Researcher: The target is a DUF7696 family protein from Burkholderiaceae, and the binder is a nanobody. Each chain is numbered sequentially from its first residue.
Target sequence: MLLKNNLDTRIAEVIRSRISEERAYFDTSSPQWREQCEAADAATRTERERGVLLSHITETRGHATAERISRNAEAYRKSAIFFLETVSKRPRGGLLTFSANC
Starting nanobody sequence: QVQLVESGGGSVQAGGSLRLSCAASGSISSIYVVGWFRQAPGKEREGVAALTTRRGRAYYADSVKGRFTVSLDNAKNTVYLQMNSLKPEDTALYYCAATNLILFAPAAPGDYDYWGQGTQVTVSA

Folding the sequences together gives this model.
């Protein structure tokens, strides 16, 4: 059954597309933008990869930083799921066609 | 360090209108999304509308589209929810909420960092 993998791919596509759209409205050199990009990156990874990433952030930058990134990543995933279920049709144009240059 | 204060709730007959206000104060420069939520007795809190403060993109629940409008007055740091053609099923405690998530569409209550105390809206038949 491939439905779960398809959903994860679509979640990642939504998150990457939204980051690309919003980039123009923010100071991309700011620490706040960078931390949100890290949260978005974590949100697009598999559960296993996200865990490895957050463990690395904990080791290098502390538990408080890792917790913020983890919380925001979960929020981005929930927002993408909500978008896919209630607000939008399948986004064809954004599927794996861009790199999120944070 | 961000305070949100709702006002404008009250009682109105079906078909009427109300405008809710959400005045923000404190460290508001990092607030990127303001959302309106409502909770009726015995029900879960649900999203009603949201507005991105930088881009100005508005989102609405299907149940309120065409009847409710969210807007921002930057000079007053106040977000409004204009509610027209009110129905008894709109009766609820209404909350404004804010988050520092940059890339937010309408989302669950748990994604918001700051919450107001709520203002009651009662719509009688």
């Amino acid at each position: 059954m491939l439905l779960k993998n398809n959903l994860d791919t679509r979640i990642a596509e939504v998150i990457r597309s939204r980051i690309s759209e919003e980039r123009a409205y923010f100071d991309t050199s700011s620490p706040q933008w960078r931390e949100q990009c890290e949260a978005a990156d974590a949100a697009t990874r598999t559960e296993r990869e996200r865990g490895v990433l957050l463990s690395h952030i904990t080791e290098t930058r502390g538990h408080a930083t890792a917790e913020r990134i983890s919380r925001n990543a979960e929020a981005y995933r929930k927002s993408a799921i909500f978008f896919l279920e209630t607000v939008s049709k399948r986004p064809r144009g954004g599927l794996l066609t861009f790199s999120a240059n944070c | 360090q961000v305070q949100l204060v709702e006002s404008g709730g009250g009682s109105v007959q079906a078909g009427g209108s109300l405008r809710l206000s959400c005045a923000a104060s404190g460290s508001i420069s990092s607030i990127y999304v303001v959302g309106w939520f409502r909770q009726a007795p015995g029900k879960e809190r649900e999203g009603v509308a949201a507005l991105t403060t930088r881009r100005g993109r508005a989102y609405y629940a299907d149940s309120v589209k065409g009847r409710f409008t969210v807007s921002l007055d930057n000079a007053k740091n106040t977000v409004y929810l204009q509610m027209n053609s009110l129905k008894p099923e709109d009766t609820a405690l209404y909350y404004c909420a804010a988050t520092n998530l940059i890339l937010f569409a309408p989302a669950a209550p748990g994604d918001y960092d700051y919450w107001g105390q709520g203002t009651q809206v009662t719509v009688s038949a």
Nothing here was measured at the bench; structures and rankings alike are a prediction model's output. The first variant has R to F at position 54 and R to K at position 55, both in CDR2, plus L to W at position 101 in CDR3. How does it fare?

Modeller: It ranks worse than the parent sequence, and the model settles on no pose worth trusting, so the new contacts can't be read. In the parent, R54 lies against the target's F26, R55 forms salt bridges with its E21 and E22, and L101 touches N72 and Y76. F54 could still suit F26, but it gives up a positive charge near two acids, which may be part of the problem.

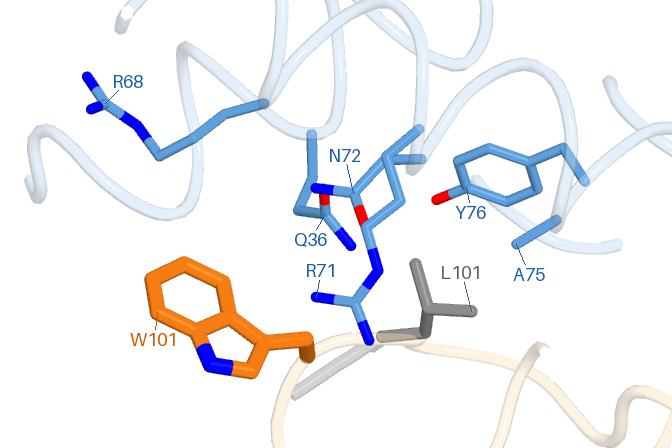
L to W at position 101, near target residues N72 and Y76, with the old side chain gray, the new one orange and the target blue. The close-ups each come from a single predicted structure, whose polar contacts are dashed; only those that persist from model to model count as bonds in the text.

Researcher: From the same parent, take Y to F at position 59 in CDR2, with I to V at position 102 and P to Y at position 106 in CDR3.

Modeller: This variant is predicted to be harmful, again without a dependable pose. Y59 hydrogen-bonds to the target's R18, I102 sits among E22, F26, W33 and Q36, and P106 only grazes F82. Phenylalanine has no hydroxyl with which to keep the bond to R18, a likely cost, though the three changes can't be separated.

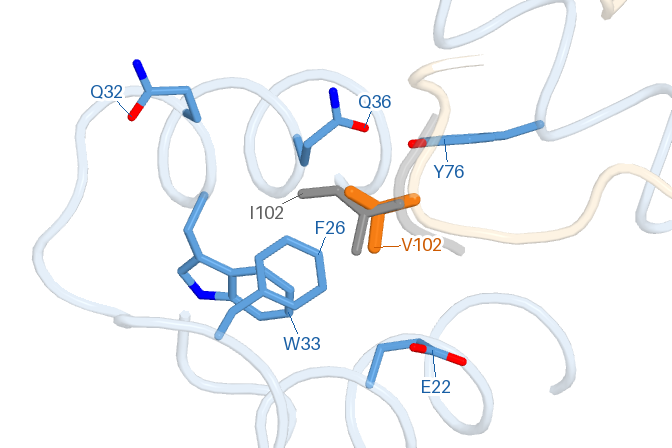
I to V at position 102, near target residues E22, F26, W33 and Q36.

Researcher: Next, two CDR2 arginines change, R to Y at position 55 and R to T at position 57, along with L to E at position 103 in CDR3.

Modeller: It ranks worse, and its placement on the target is unreliable. R55 and R57 both pair with acids in the parent: R55 with E21 and E22, R57 with E21, although R57 also sits near the like-charged R18. L103 touches R18, I19, E22 and Y76. Removing two positive charges that face acids, while adding a negative one beside E22, probably weakens the electrostatic match.

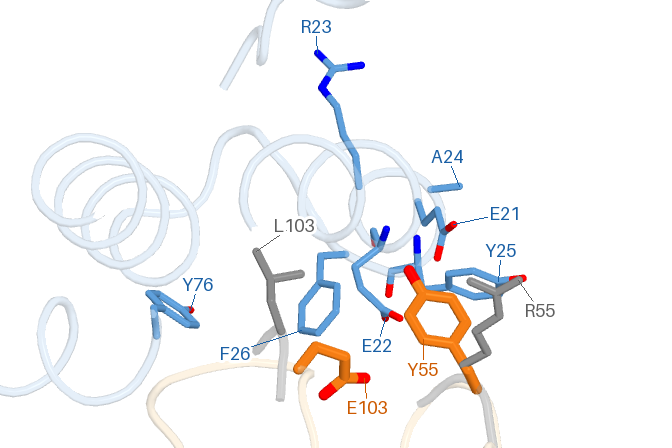
R to Y at position 55 and L to E at position 103, with the variant laid onto the parent's pose near target residues E21, E22, Y25 and Y76.

Researcher: Suppose position 55 goes from R to N instead, with L to K at position 103 and A to K at position 107, the last two in CDR3.

Modeller: This one is expected to reduce affinity, and the model can't place it with confidence. N55 is neutral, so it can't replace the salt bridges R55 makes with E21 and E22. K103 puts a charge where leucine met I19 and Y76, with the positive R18 close by. A107 has only a marginal contact with S79 and F82. The lost charge at 55 is a plausible factor, not a proven one.

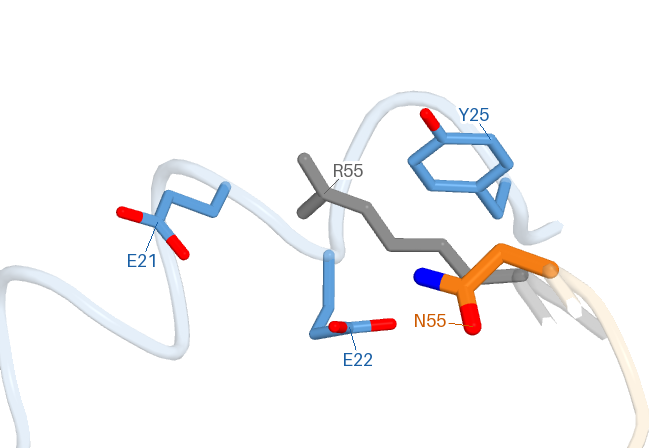
R to N at position 55, with the variant laid onto the parent's pose near target residues E21, E22 and Y25.

Researcher: What about Y to F at position 59 again, now with L to G at position 103 and P to L at position 106?

Modeller: It ranks worse, with no firm pose to inspect. The parent's Y59 bonds to R18, L103 touches R18, I19, E22 and Y76, and P106 is at the edge of F82. Glycine has no side chain to fill leucine's place, so a gap there is a reasonable suspicion.

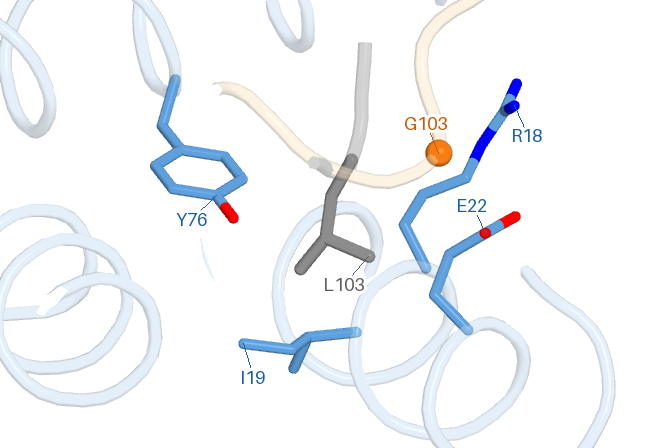
L to G at position 103, near target residues R18, I19, E22 and Y76.

Researcher: Now Y to P at position 32 in CDR1, with F to L at position 104 and A to G at position 105 in CDR3.

Modeller: This variant ranks far better and becomes the new parent sequence, carrying P32, L104 and G105. The whole pose shifts. F104 touched only S79, whereas L104 meets V14, R18, S79, A80 and F83, and its backbone hydrogen-bonds to S79. P32 still touches F26, and G105 has only slight contact with S79 and F82. In CDR2, T52 gains contact with R18, and R54 trades F26 for Y25 and a salt bridge with E22. R55 loses its salt bridge with E21 and its packing against Y25. Leucine's greasy side chain seems to suit the nonpolar residues here, but the three changes arrive together.

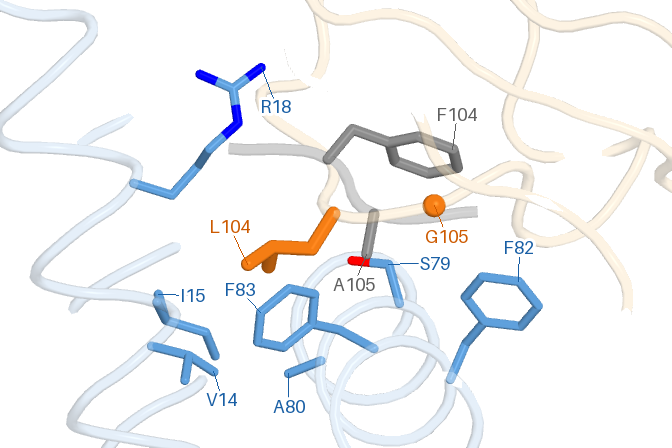
F to L at position 104 and A to G at position 105, with the old binder laid onto the new pose near target residues V14, R18, S79, A80 and F83.

Researcher: On that new parent, try a single change: R to G at position 55.

Modeller: Alone, it is predicted to be harmful. R55 had only a faint contact with E21 and Y25, and G55 has none. The larger differences are elsewhere: R57 loses its salt bridge with E21, T52 its contact with R18, and K65 its hydrogen bond to the backbone of T86. New contacts from R57 to F83, Y59 to F82 and I102 to W33 don't make up for this. The lost charge pairing at R57 may matter most.

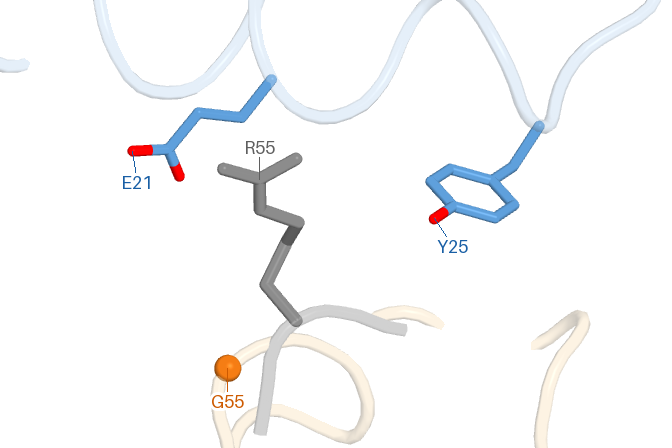
R to G at position 55, near target residues E21 and Y25.

Researcher: And the same R to G at position 55, combined with A to D at position 108 in CDR3?

Modeller: That pair ranks better, so G55 and D108 both join the parent sequence. A108 had no steady contact; D108 forms a salt bridge with the target's K78. D62 also reaches T86, and A107 reaches F82. Since R55G alone ranked worse, the aspartate appears to make the difference in this setting, plausibly by pairing opposite charges.

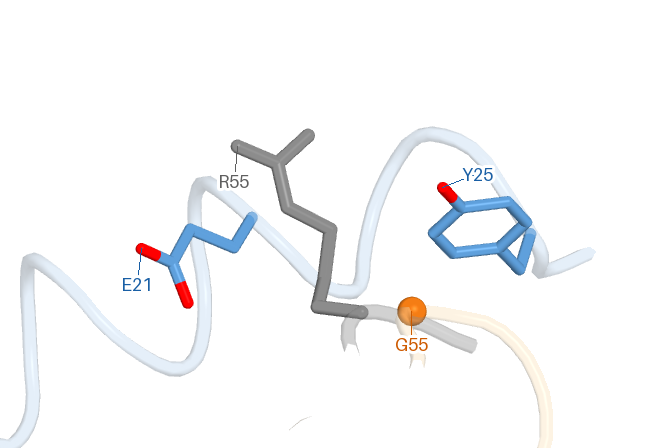
R to G at position 55, in the variant that also carries D108, near target residues E21 and Y25.

Researcher: What happens with three CDR3 changes: N to Q at position 100, L to F at position 104 and D to G at position 108?

Modeller: It ranks far worse, and no reliable pose emerges. N100 bonds to Q36 through its backbone, L104 spans V14, R18, S79, A80 and F83, and D108 pairs with K78. Glycine can't carry the charge that pairing needs, which probably hurts, though the other two changes may contribute.

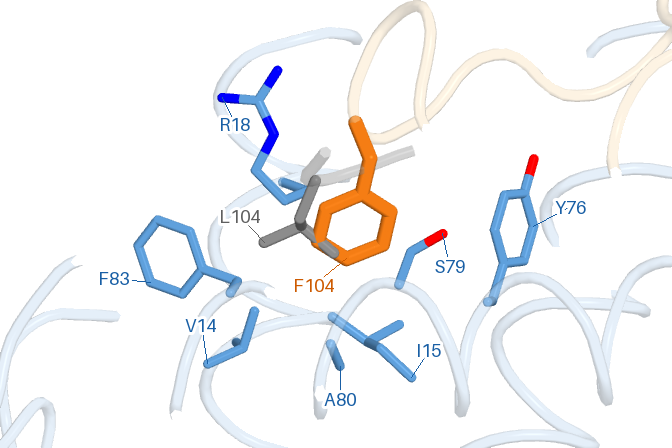
L to F at position 104, near target residues V14, R18, S79, A80 and F83.

Researcher: Then R to L at position 54, G to Y at position 55 and A to P at position 107.

Modeller: This is predicted to be strongly harmful, with the complex left unresolved. R54 makes a salt bridge with E22 and lies against Y25, G55 is only marginally near Y25, and A107 touches S79 and F82. Leucine can't replace arginine's charge opposite E22, a likely loss.

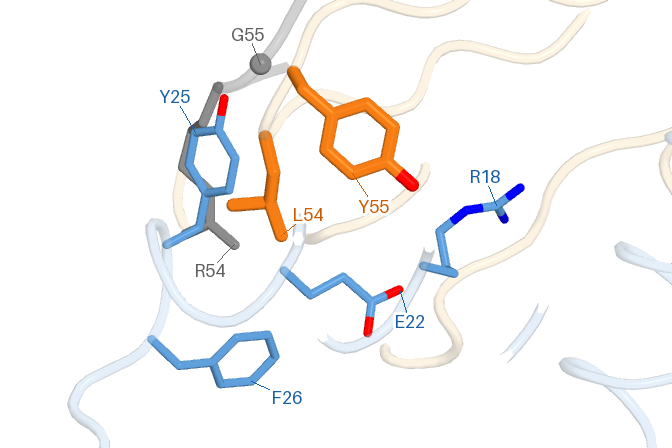
R to L at position 54 and G to Y at position 55, near target residues R18, E22, Y25 and F26.

Researcher: How about R to Q at position 54, G to V at position 105 and D to E at position 108?

Modeller: It ranks worse, this time with a readable but shifted pose. Q54 touches F26 instead of pairing with E22, V105 has no steady contact, and E108 is barely near K78, its salt bridge gone. T52, Y59 and D62 lose R18, F83 and T86 respectively. R57 gains Y25 and a salt bridge with E22, and L101 gains A75. Glutamate keeps the negative charge but is longer, so size as well as charge may count at 108.

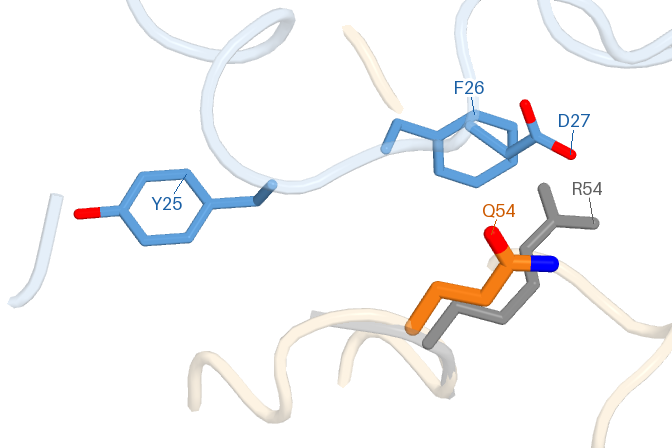
R to Q at position 54, with the old binder laid onto the new pose near target residues Y25 and F26.

Researcher: A lone change next: T to L at position 99, at the start of CDR3.

Modeller: It ranks far worse, and the model loses confidence in the pose. T99 has no steady contact with the target, so the contacts don't explain the result.

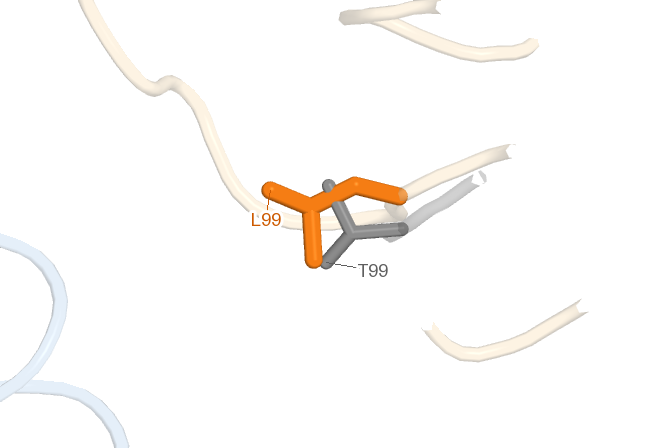
T to L at position 99, where no target residue is close enough to be drawn.

Researcher: Another single change, T to V at position 52 in CDR2?

Modeller: This is expected to reduce affinity. T52 touches R18, while V52 scarcely does. R57 loses its salt bridge with E21, and D62 its contact with T86; Y59 swaps F83 for F82 and V87. Valine is close to threonine in size but lacks its hydroxyl, so lost polarity is a fair guess at the cause.

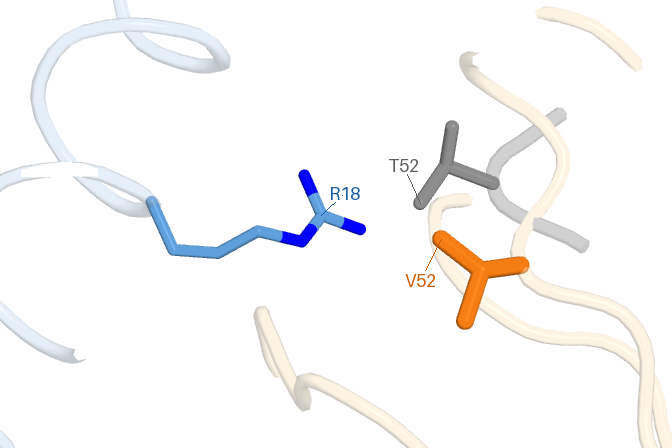
T to V at position 52, near target residue R18.

Researcher: Position 52 again, T to F, with L to P at position 101 and D to E at position 108.

Modeller: It ranks far worse, with nothing trustworthy in the predicted placement. The parent's T52 meets R18, L101 meets N72 and Y76, and D108 pairs with K78. Phenylalanine is much bulkier than threonine and may not fit, but the blame can't be divided.

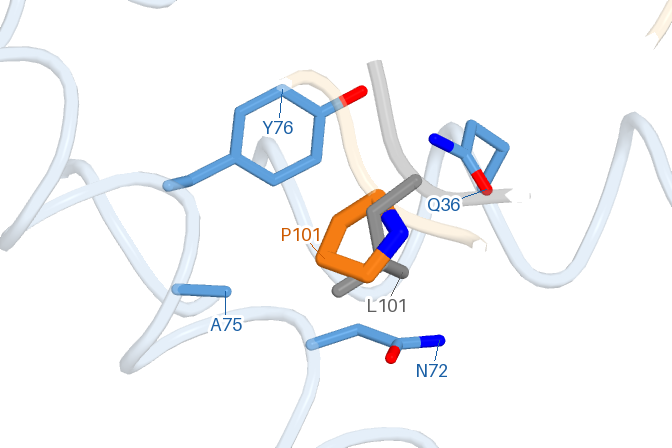
L to P at position 101, near target residues N72, A75 and Y76.

Researcher: Consider both CDR2 arginines, R to Y at position 54 and R to S at position 57.

Modeller: The pair is predicted to be severely harmful, and the pose can't be relied on. R54 pairs with E22 and R57 with E21. Neither replacement carries a charge, so losing both attractions is the likeliest reason.

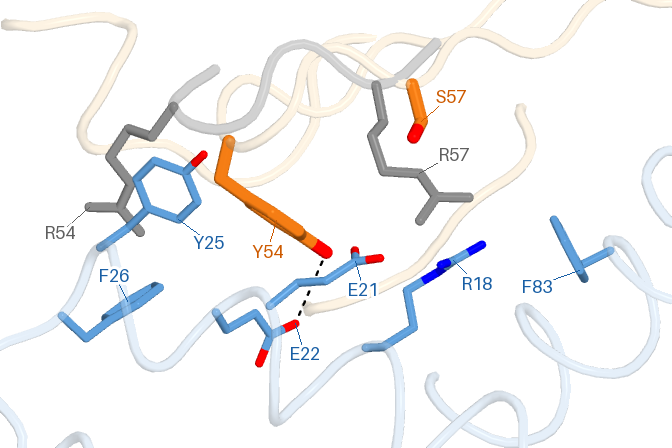
R to Y at position 54 and R to S at position 57, near target residues E21, E22, Y25 and F26.

Researcher: What does P to Y at position 32 do by itself?

Modeller: It ranks better, so Y32 returns to the parent sequence. Both P32 and Y32 touch F26, but tyrosine offers an aromatic ring to an aromatic residue, which may suit it better. Nearby, T52 leaves R18 and hydrogen-bonds to E22. R54 gives up its salt bridge with E22 for a hydrogen bond to the backbone of Y25, and I102 loses R18.

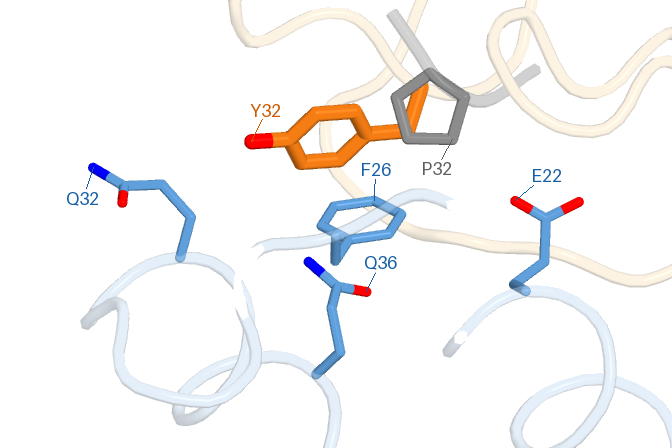
P to Y at position 32, near target residues E22, F26 and Q36.

Researcher: With tyrosine there, test Y to G at position 32 and L to I at position 103.

Modeller: It ranks far worse. G32 no longer touches F26, as expected without a side chain. I103 exchanges A75 and S79 for I15, R18, I19 and Y76, so more contacts there don't rescue the variant. R54 also loses its bond to the backbone of Y25, Y59 loses F83, and R57 is no longer close to R18.

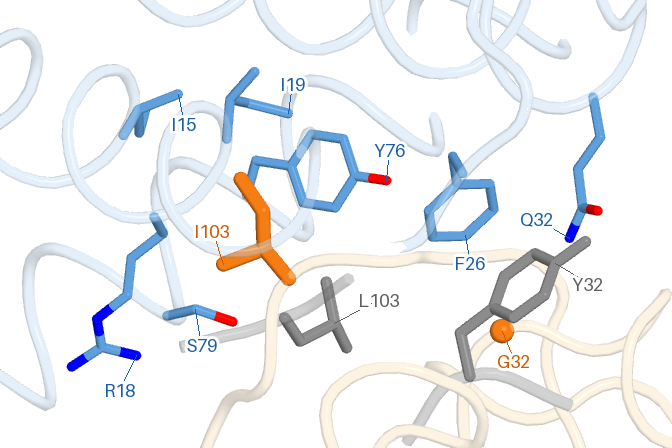
Y to G at position 32 and L to I at position 103, near target residues I15, I19, F26, Y76 and S79.

Researcher: Next, R to N at position 57 with I to F at position 102.

Modeller: This variant is predicted to be very harmful. N57 makes no steady contact, ending the salt bridge with E21. F102 keeps E22, F26 and Q36 and gains Y76, but loses I19 and W33, and its backbone bond moves from Q36 to N72. T52 loses E22, and R54 its bond to the backbone of Y25. L101 gains R71 and A75, and D113 a salt bridge with R71, without offsetting the damage. The missing charge at 57 probably contributes.

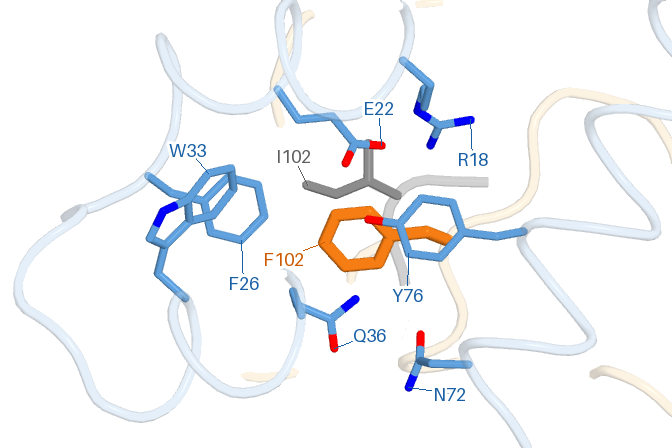
I to F at position 102, near target residues E22, F26, W33, Q36, N72 and Y76.

Researcher: And Y to N at position 32, R to L at position 57 and L to M at position 103?

Modeller: It ranks far worse, with no credible pose. In the parent, Y32 meets F26, R57 pairs with E21, and L103 touches A75 and S79. Leucine at 57 can't pair with an acid, a probable cost, but the variant doesn't isolate it.

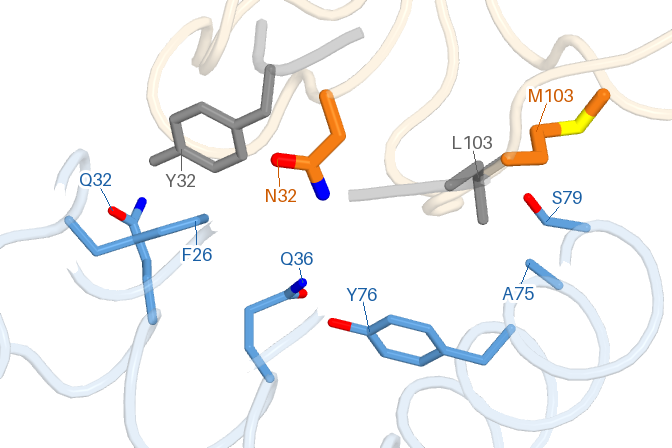
Y to N at position 32 and L to M at position 103, near target residues F26, A75, Y76 and S79.

Researcher: Which sequence ranks best overall?

Modeller: The parent sequence with Y32 restored. It differs from the start by G55, L104, G105 and D108, is predicted to be far better, and has a confidently modelled interface.
Best-ranked nanobody sequence: QVQLVESGGGSVQAGGSLRLSCAASGSISSIYVVGWFRQAPGKEREGVAALTTRGGRAYYADSVKGRFTVSLDNAKNTVYLQMNSLKPEDTALYYCAATNLILLGPADPGDYDYWGQGTQVTVSA

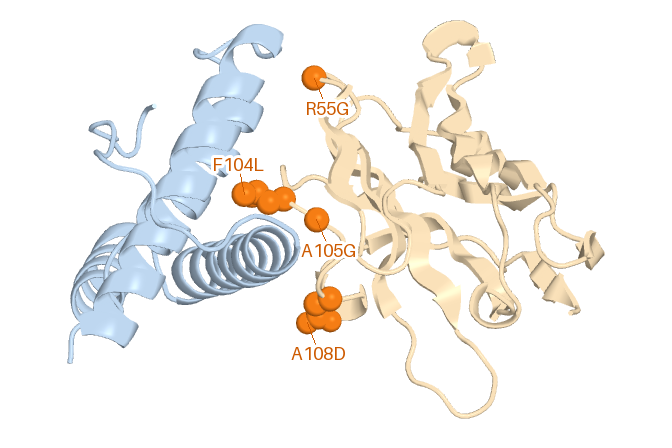
The whole final complex, target pale blue and binder pale orange, with side chains that differ from the start shown as orange spheres.

Researcher: So what does this target want from a binder?

Modeller: The predictions favor positive charge in CDR2 facing the target's acidic E21 and E22. Keep arginine at 54 and 57; every variant replacing either ranks worse, though always alongside other changes. Position 55 tolerates glycine once D108 is present. At 52, keep the small, polar threonine: valine alone ranks worse.

At 32, an aromatic tyrosine against F26 is favored over proline, and glycine or asparagine appears in losing combinations. In CDR3, a greasy leucine at 104 suits the patch around V14, A80 and F83, while isoleucine at 102 sits well among I19, F26 and W33. Leucine at 103 is also worth keeping, since charged, missing or reshaped side chains all appear in variants that rank worse. At 108, a short acid pairs with K78; glutamate and glycine fare poorly, again in combinations.

Avoid stripping charge opposite the acids, and leave T99 alone even though it touches nothing. Most of these lessons rest on grouped changes, so single changes would be the best way to sharpen them.